# Side-chain chemistry at a minibinder interface with an Hsp90 ATPase activator homologue

A site that mixes greasy side chains with exposed backbone and charged groups poses a problem for any binder: it must cover the nonpolar surface without stripping water from polar groups that it cannot satisfy. The Activator of Hsp90 ATPase homologue 1/2-like C-terminal domain-containing protein presents such a surface, built from strands, loops and a helix.

The target sequence is: MSDTSIAVTRILDATPDAIFDVLSNPERHHEIDGSGTVVSDDHTDRVQAVGDVFRMNMSTEAMGDYQTDNHVIGFDQNKLIAWKTAPAGEEPPGWQWVWELNATDSSTTEVTLSYDWSAMDPKLAQKLGMPVISHDDLEASLKKLGATAGP

The starting design, a 71-residue minibinder, is: EEERRRRQRAVVQFYLFVFSQNPEYVEEMREDPAAAFEELKDIFREFFPDVDEEVIEEALRELFERVRKAQ

The predicted pose of the binder on its target:
Amino acid sequence: MSDTSIAVTRILDATPDAIFDVLSNPERHHEIDGSGTVVSDDHTDRVQAVGDVFRMNMSTEAMGDYQTDNHVIGFDQNKLIAWKTAPAGEEPPGWQWVWELNATDSSTTEVTLSYDWSAMDPKLAQKLGMPVISHDDLEASLKKLGATAGP
Amino acid sequence: EEERRRRQRAVVQFYLFVFSQNPEYVEEMREDPAAAFEELKDIFREFFPDVDEEVIEEALRELFERVRKAQ
């Protein structure tokens, strides 16, 4: 248990390439979002490399519609994809999402989703009340990913 | 200037979403809205000084109305 990160792990009944195909395609992220805030992509292409940026349309009851830019910071085909979220057109405040895939059998994959805010200004993180996404939301995302990527 | 305001609204909306996930702020918004409004403005002044106060106030009014409707 870390003061600045949460990680959840689940064995999914899907191959690494099936899982990565979903994770690398922002158009499909609304299908796996456990937080209930992701509505759709905004004219995205499949993620191919570190440095790619994909914009997402978001909505909450409290704030209505807004957009995020997600800056890819990690990309290893079928093994790892990671990004930092920012307000659209702005620099990330420092929290990041890391997806790690490890094949366990011919048809199953151990997936770890890490939510890490250690790079944020600690005063801002404290004021925001980080973490703002719960362990349960991360668990829900993994369950949805398994359902989306599985047979 | 229009693009500048759009970017400022994006920043404010993003961080107000983050604040709205903290139930202590939501409860304060319901129990003492005037105090919560000024507290959130002070936070934006401290951490995002380049954002116009008018943009902050407009977004806060929208948030407080949504919180009031949701109870």

Nothing here is measured: all structures are predicted, and each outcome comes from comparing computed interfaces.

Binder helix 1 runs across the site, from target E90 and P87, past W95, to M63 on one side and L128 on the other. Binder helices 2 and 3 meet the target helix bearing K123, L124 and K127, while binder helix 4 lies against target A62 and M63. Each mutant is made from the template, the highest-ranking design at that point, and replaces it only by ranking better. Substitutions always refer to the binder.

## Helix 1 and the neighbouring helices

Q13→R leaves the ranking about the same. The glutamine, in helix 1, rests against target M63; arginine keeps that contact and adds hydrogen bonds to the backbone of M63 and D65. Such bonds may do little more than replace those made with water. The starting design remains the template.

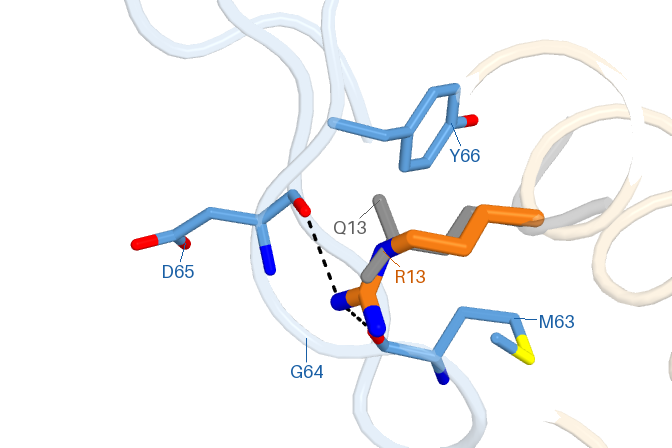
Q13→R beside target M63, G64, D65 and Y66, with the old side chain in gray, the new one in orange and target residues in blue. The close-ups each come from a single predicted structure, whose polar contacts are dashed; the discussion ignores those that don't recur across predictions.

With F14→W + Y15→F + F19→M, the modelled interface deteriorates. In the template, binder F14 sits among target T68, T85, A86, P87 and W95, Y15 touches P93 and L128, and F19 also meets L128. The mutant cannot be placed reliably. Tryptophan may be too bulky for position 14, but the three helix 1 substitutions cannot be judged separately.

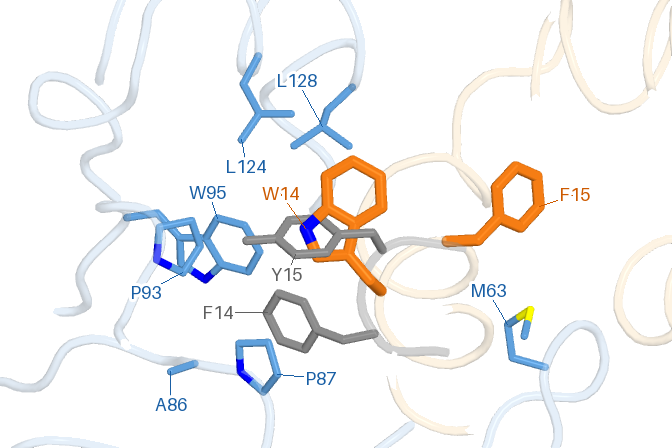
F14→W and Y15→F, laid onto the template's pose, near target P87, P93, W95 and L128.

V11→L makes no real difference to the ranking. Leucine touches target P87 and E90 just as valine does, so its extra carbon apparently finds nothing more to cover from this turn of helix 1.

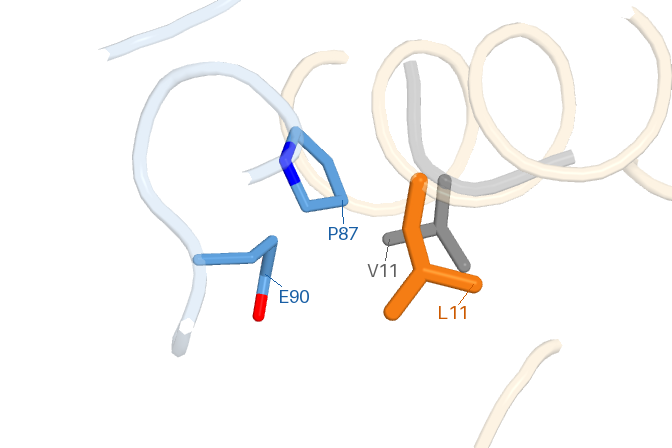
V11→L next to target P87 and E90.

The F47→E mutant ranks lower. The phenylalanine, in helix 3, lies against target K123, L124 and K127, whereas glutamate leaves the complex without a dependable model. An acid might seem a natural partner for lysines, but their stems are hydrocarbon, and together with L124 they probably form a patch better suited to a ring.

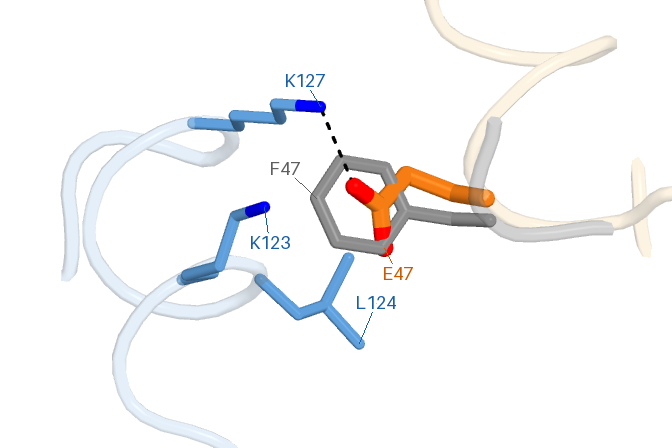
F47→E facing target K123, L124 and K127.

For A59→Q, the ranking holds steady. Neither residue makes a consistent target contact from this part of helix 4. The distant hydrogen bond between binder R7 and the backbone of target G89 disappears, at no evident cost.

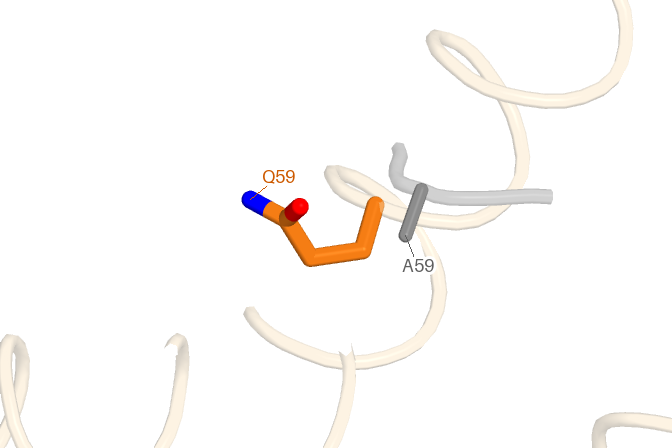
A59→Q, with no target residue near enough to be drawn.

## The aromatic contacts

F17→L ranks level with the template. From helix 1, phenylalanine reaches target T37, T60, M63 and Y66, and leucine keeps all but T37. Binder F48 also loses touch with target L124. The full ring therefore seems dispensable at position 17.

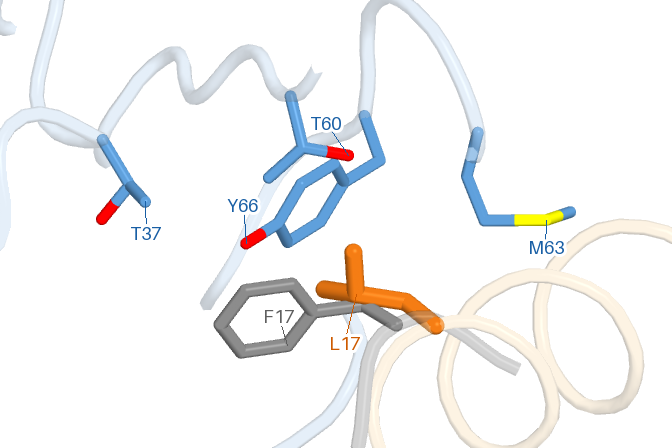
F17→L among target T37, T60, M63 and Y66.

F47→R ranks far worse. The ring's contacts with target K123, L124 and K127 give way to an uncertain placement of the binder. Arginine brings positive charge toward the lysines, which could add repulsion to the loss of packing. Since both charges rank lower here, the position appears to prefer a nonpolar surface.

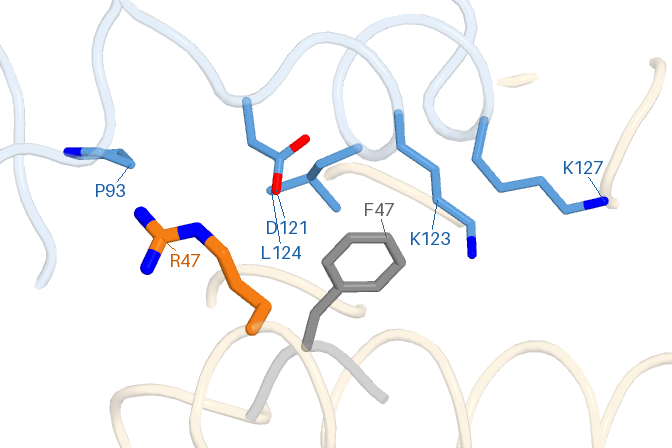
F47→R near target D121, K123, L124 and K127.

The modelled interface improves with F19→Y, and this mutant becomes the template. Both rings touch target L128 from helix 1, and no hydrogen bond to the target appears for the added hydroxyl. The changes lie elsewhere: binder Y25 gains contact with target L128 and G129, and binder F14 with P93, while binder F17 loses T37. The tyrosine may act indirectly, by settling its neighbours against the target.

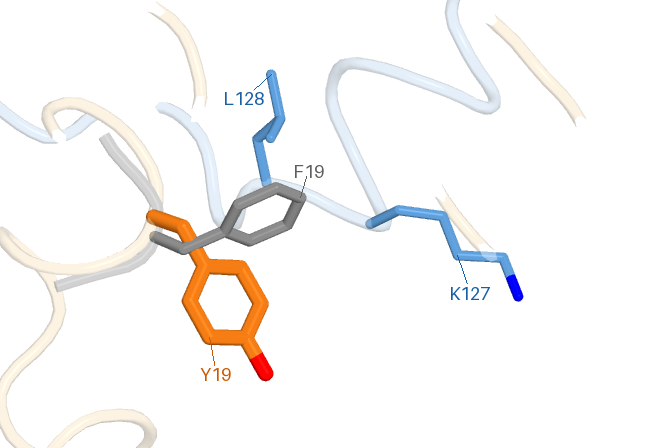
F19→Y beside target K127 and L128.

F14→I + Y15→N + F47→Y ranks below the new template, and the binder shifts on the target. I14 leaves the pocket around target W95 for E90, E91 and P93, while binder F17 moves in against T68, P87 and W95. N15 keeps L128 but loses P93, and Y47 retains the old ring's partners. The salt bridge from binder R7 to target E90 breaks. One ring replacing another suggests that the pocket favors an aromatic occupant, although no single substitution can be blamed.

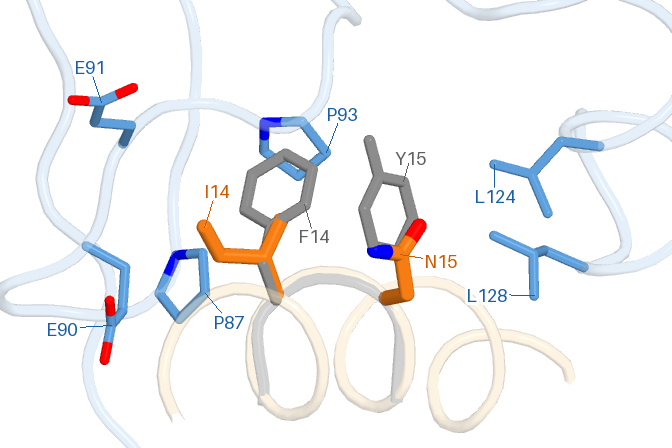
F14→I and Y15→N, with the old binder laid onto the new pose, near target P87, E90, E91, P93 and L128.

A large drop in rank follows F14→L + L16→N. The template's F14 fills the pocket between target P87 and W95, and its L16 covers M63; the mutant yields no trustworthy arrangement in which to compare them. Losing a ring and putting a polar amide beside methionine could each contribute.

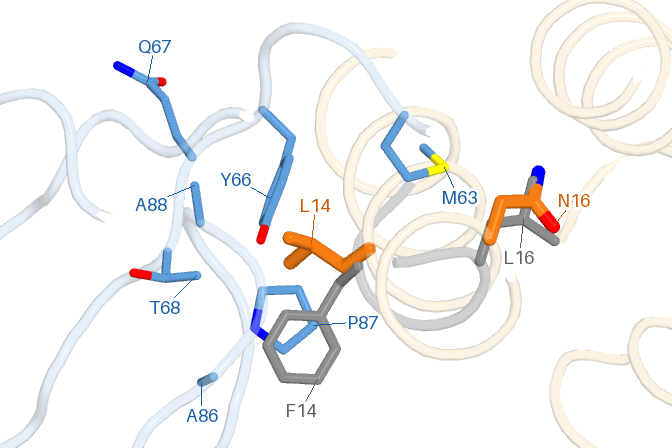
F14→L and L16→N, laid onto the template's pose, near target M63, Y66, T68 and P87.

Under Y19→W + S20→E, the modelled interface deteriorates sharply. Tyrosine sits against target L128, but the larger tryptophan only grazes K127 and L128. Glutamate, like the serine before it, merely brushes the region of target A62 and M63. Binder F47 loses K127, and new contacts elsewhere, including one from binder Y15 to target P87, do not compensate. A poorly fitting indole and an unpaired charge are both plausible causes.

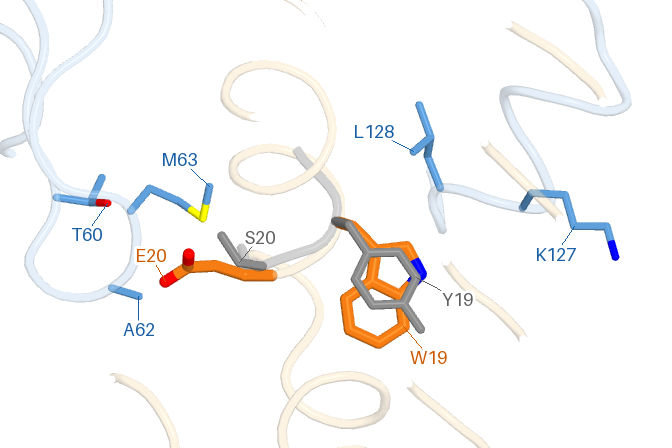
Y19→W and S20→E with target T60, A62, M63, K127 and L128.

Y15→L + F17→Y ranks worse. L15 loses target P93 and scarcely reaches L128, while Y17 keeps T60 and Y66 and adds M63. The lost bridge between P93 and L128 is the more visible change, though a hydroxyl at position 17 may also be costly to bury.

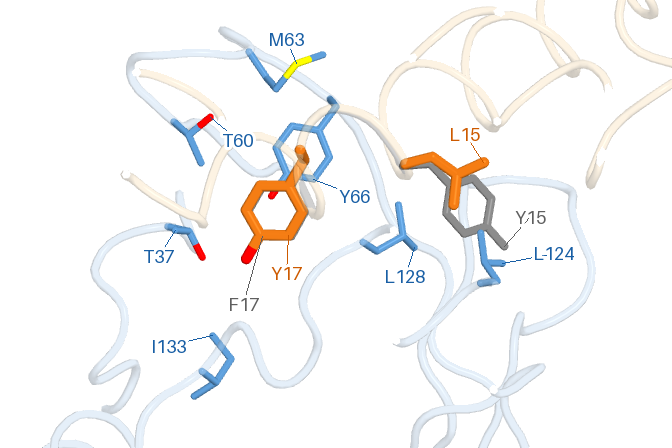
Y15→L and F17→Y with target T60, M63, Y66 and L128.

## The two flanks, around target G129 and M63

N22→Q neither raises nor lowers the rank appreciably. In the loop after helix 1, asparagine only skims target G129. The longer glutamine lies against it and hydrogen-bonds to the backbone of G129 and P131. Again, added polar contacts need not bring a predicted gain, perhaps because water serves these groups equally well.

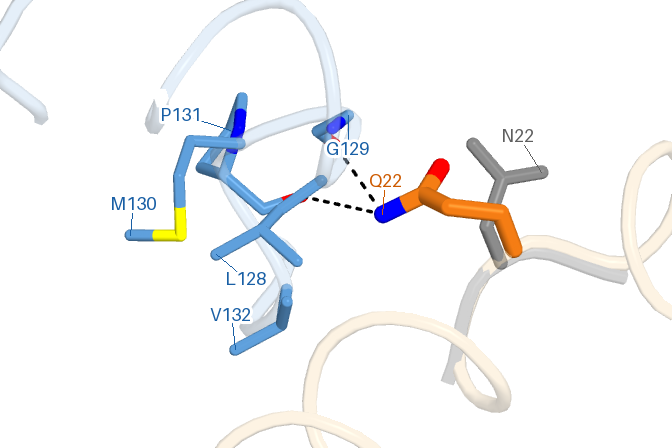
N22→Q beside target G129, P131 and V132.

Q13→R + E65→R ranks higher and takes over as the template. R13 again keeps target M63 and bonds to the backbone of M63 and D65, while position 65 of binder helix 4 has no steady target contact with either charge. Binder Y25 and R66 gain hydrogen bonds to the backbone of target Q126 and E61, respectively. The added positive charge may suit this acidic flank. However, Q13→R alone is neutral in the starting design and E65→R is never tested alone, so the gain belongs to the pair.

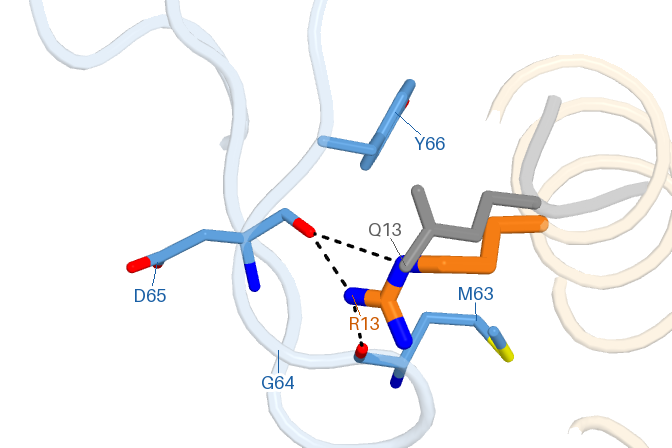
Q13→R alongside target M63, G64, D65 and Y66.

The Y25→E + F47→L mutant falls far below this template. From helix 2, Y25 bonds to the backbone of target Q126 and K127 and covers L128 and G129; glutamate holds none of these contacts. L47 keeps L124 and exchanges K123 for K127. Losing the tyrosine's combined packing and hydrogen bonding is the likelier cause, but the smaller leucine may share responsibility.

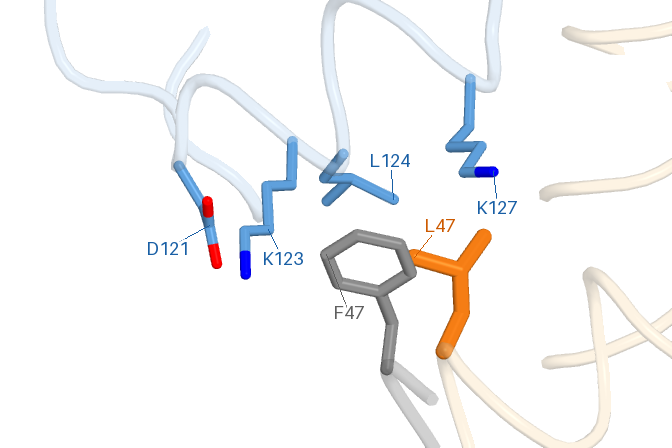
F47→L near target D121, K123, L124 and K127.

Y19→M + F47→Y also ranks much lower, although both new residues keep their predecessors' partners: target L128 for M19, and K123 and L124 for Y47. Binder Y25, however, loses its bond to Q126 and its contact with L128 and G129. This roughly reverses what accompanies F19→Y and fits the idea that Y19 supports Y25, without excluding a penalty from the hydroxyl at position 47.

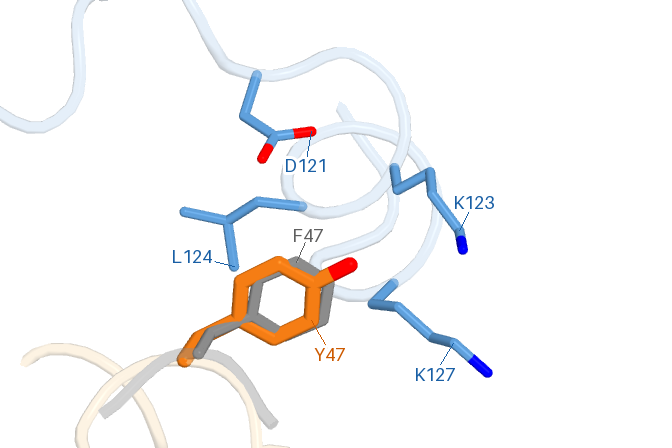
F47→Y near target D121, K123, L124 and K127.

With L16→A + F17→A + E28→A, the modelled interface improves greatly, and the mutant becomes the template. A16 still touches target M63, and A17 keeps M63 and Y66 while giving up T37 and T60. Position 28, in helix 2, has no consistent target contact before or after. Binder E62 now reaches M63 as R13 loses its packing there, and binder Y25 adds contact with K127 and a bond to the backbone of G129. Smaller side chains may let the binder seat more closely, and alanine favors helices, but the individual contributions are unresolved.

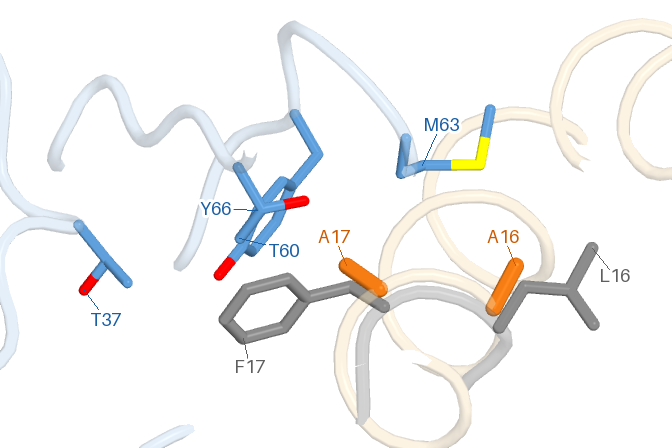
L16→A and F17→A facing target T37, T60, M63 and Y66.

## What the target wants from a binder

The best design overall carries Q13→R + L16→A + F17→A + F19→Y + E28→A + E65→R. It ranks far above the starting design, and its interface is predicted with confidence.

Its sequence is: EEERRRRQRAVVRFYAAVYSQNPEYVEAMREDPAAAFEELKDIFREFFPDVDEEVIEEALRELFRRVRKAQ

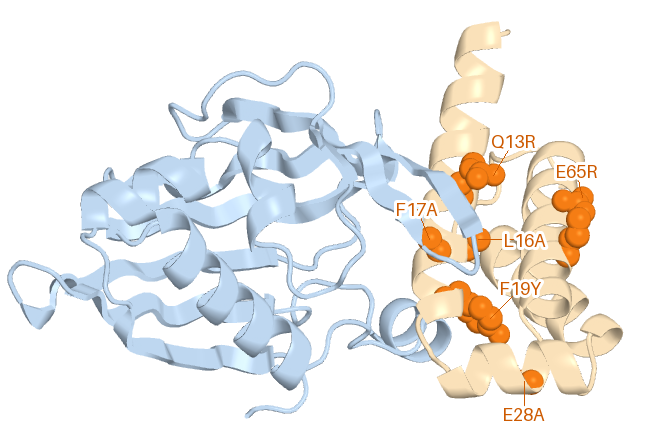
The final complex, with the target in pale blue, the binder in pale orange and side chains that differ from the start as orange spheres.

The predictions favor aromatic side chains at the centre of the site and along the target helix. Binder F14 occupies the pocket around target P87 and W95, Y15 spans P93 and L128, and F47 covers L124 and the stem of K123. Y19 meets L128 and appears to support Y25, which bonds to the target backbone at Q126, K127 and G129. Direct evidence exists for positions 19 and 47; positions 14, 15 and 25 change only in combinations, all of which rank lower.

Beside target M63 and Y66, the models favor alanines at binder positions 16 and 17, introduced together with A28. Arginines at 13 and 65 are likewise favored as a pair, while positions 11, 22 and 59 tolerate the substitutions tried. The predictions argue against either charge at position 47, against combinations that replace the rings at 14, 15, 19 or 25, and against assuming that an extra hydrogen bond at the rim will improve a design.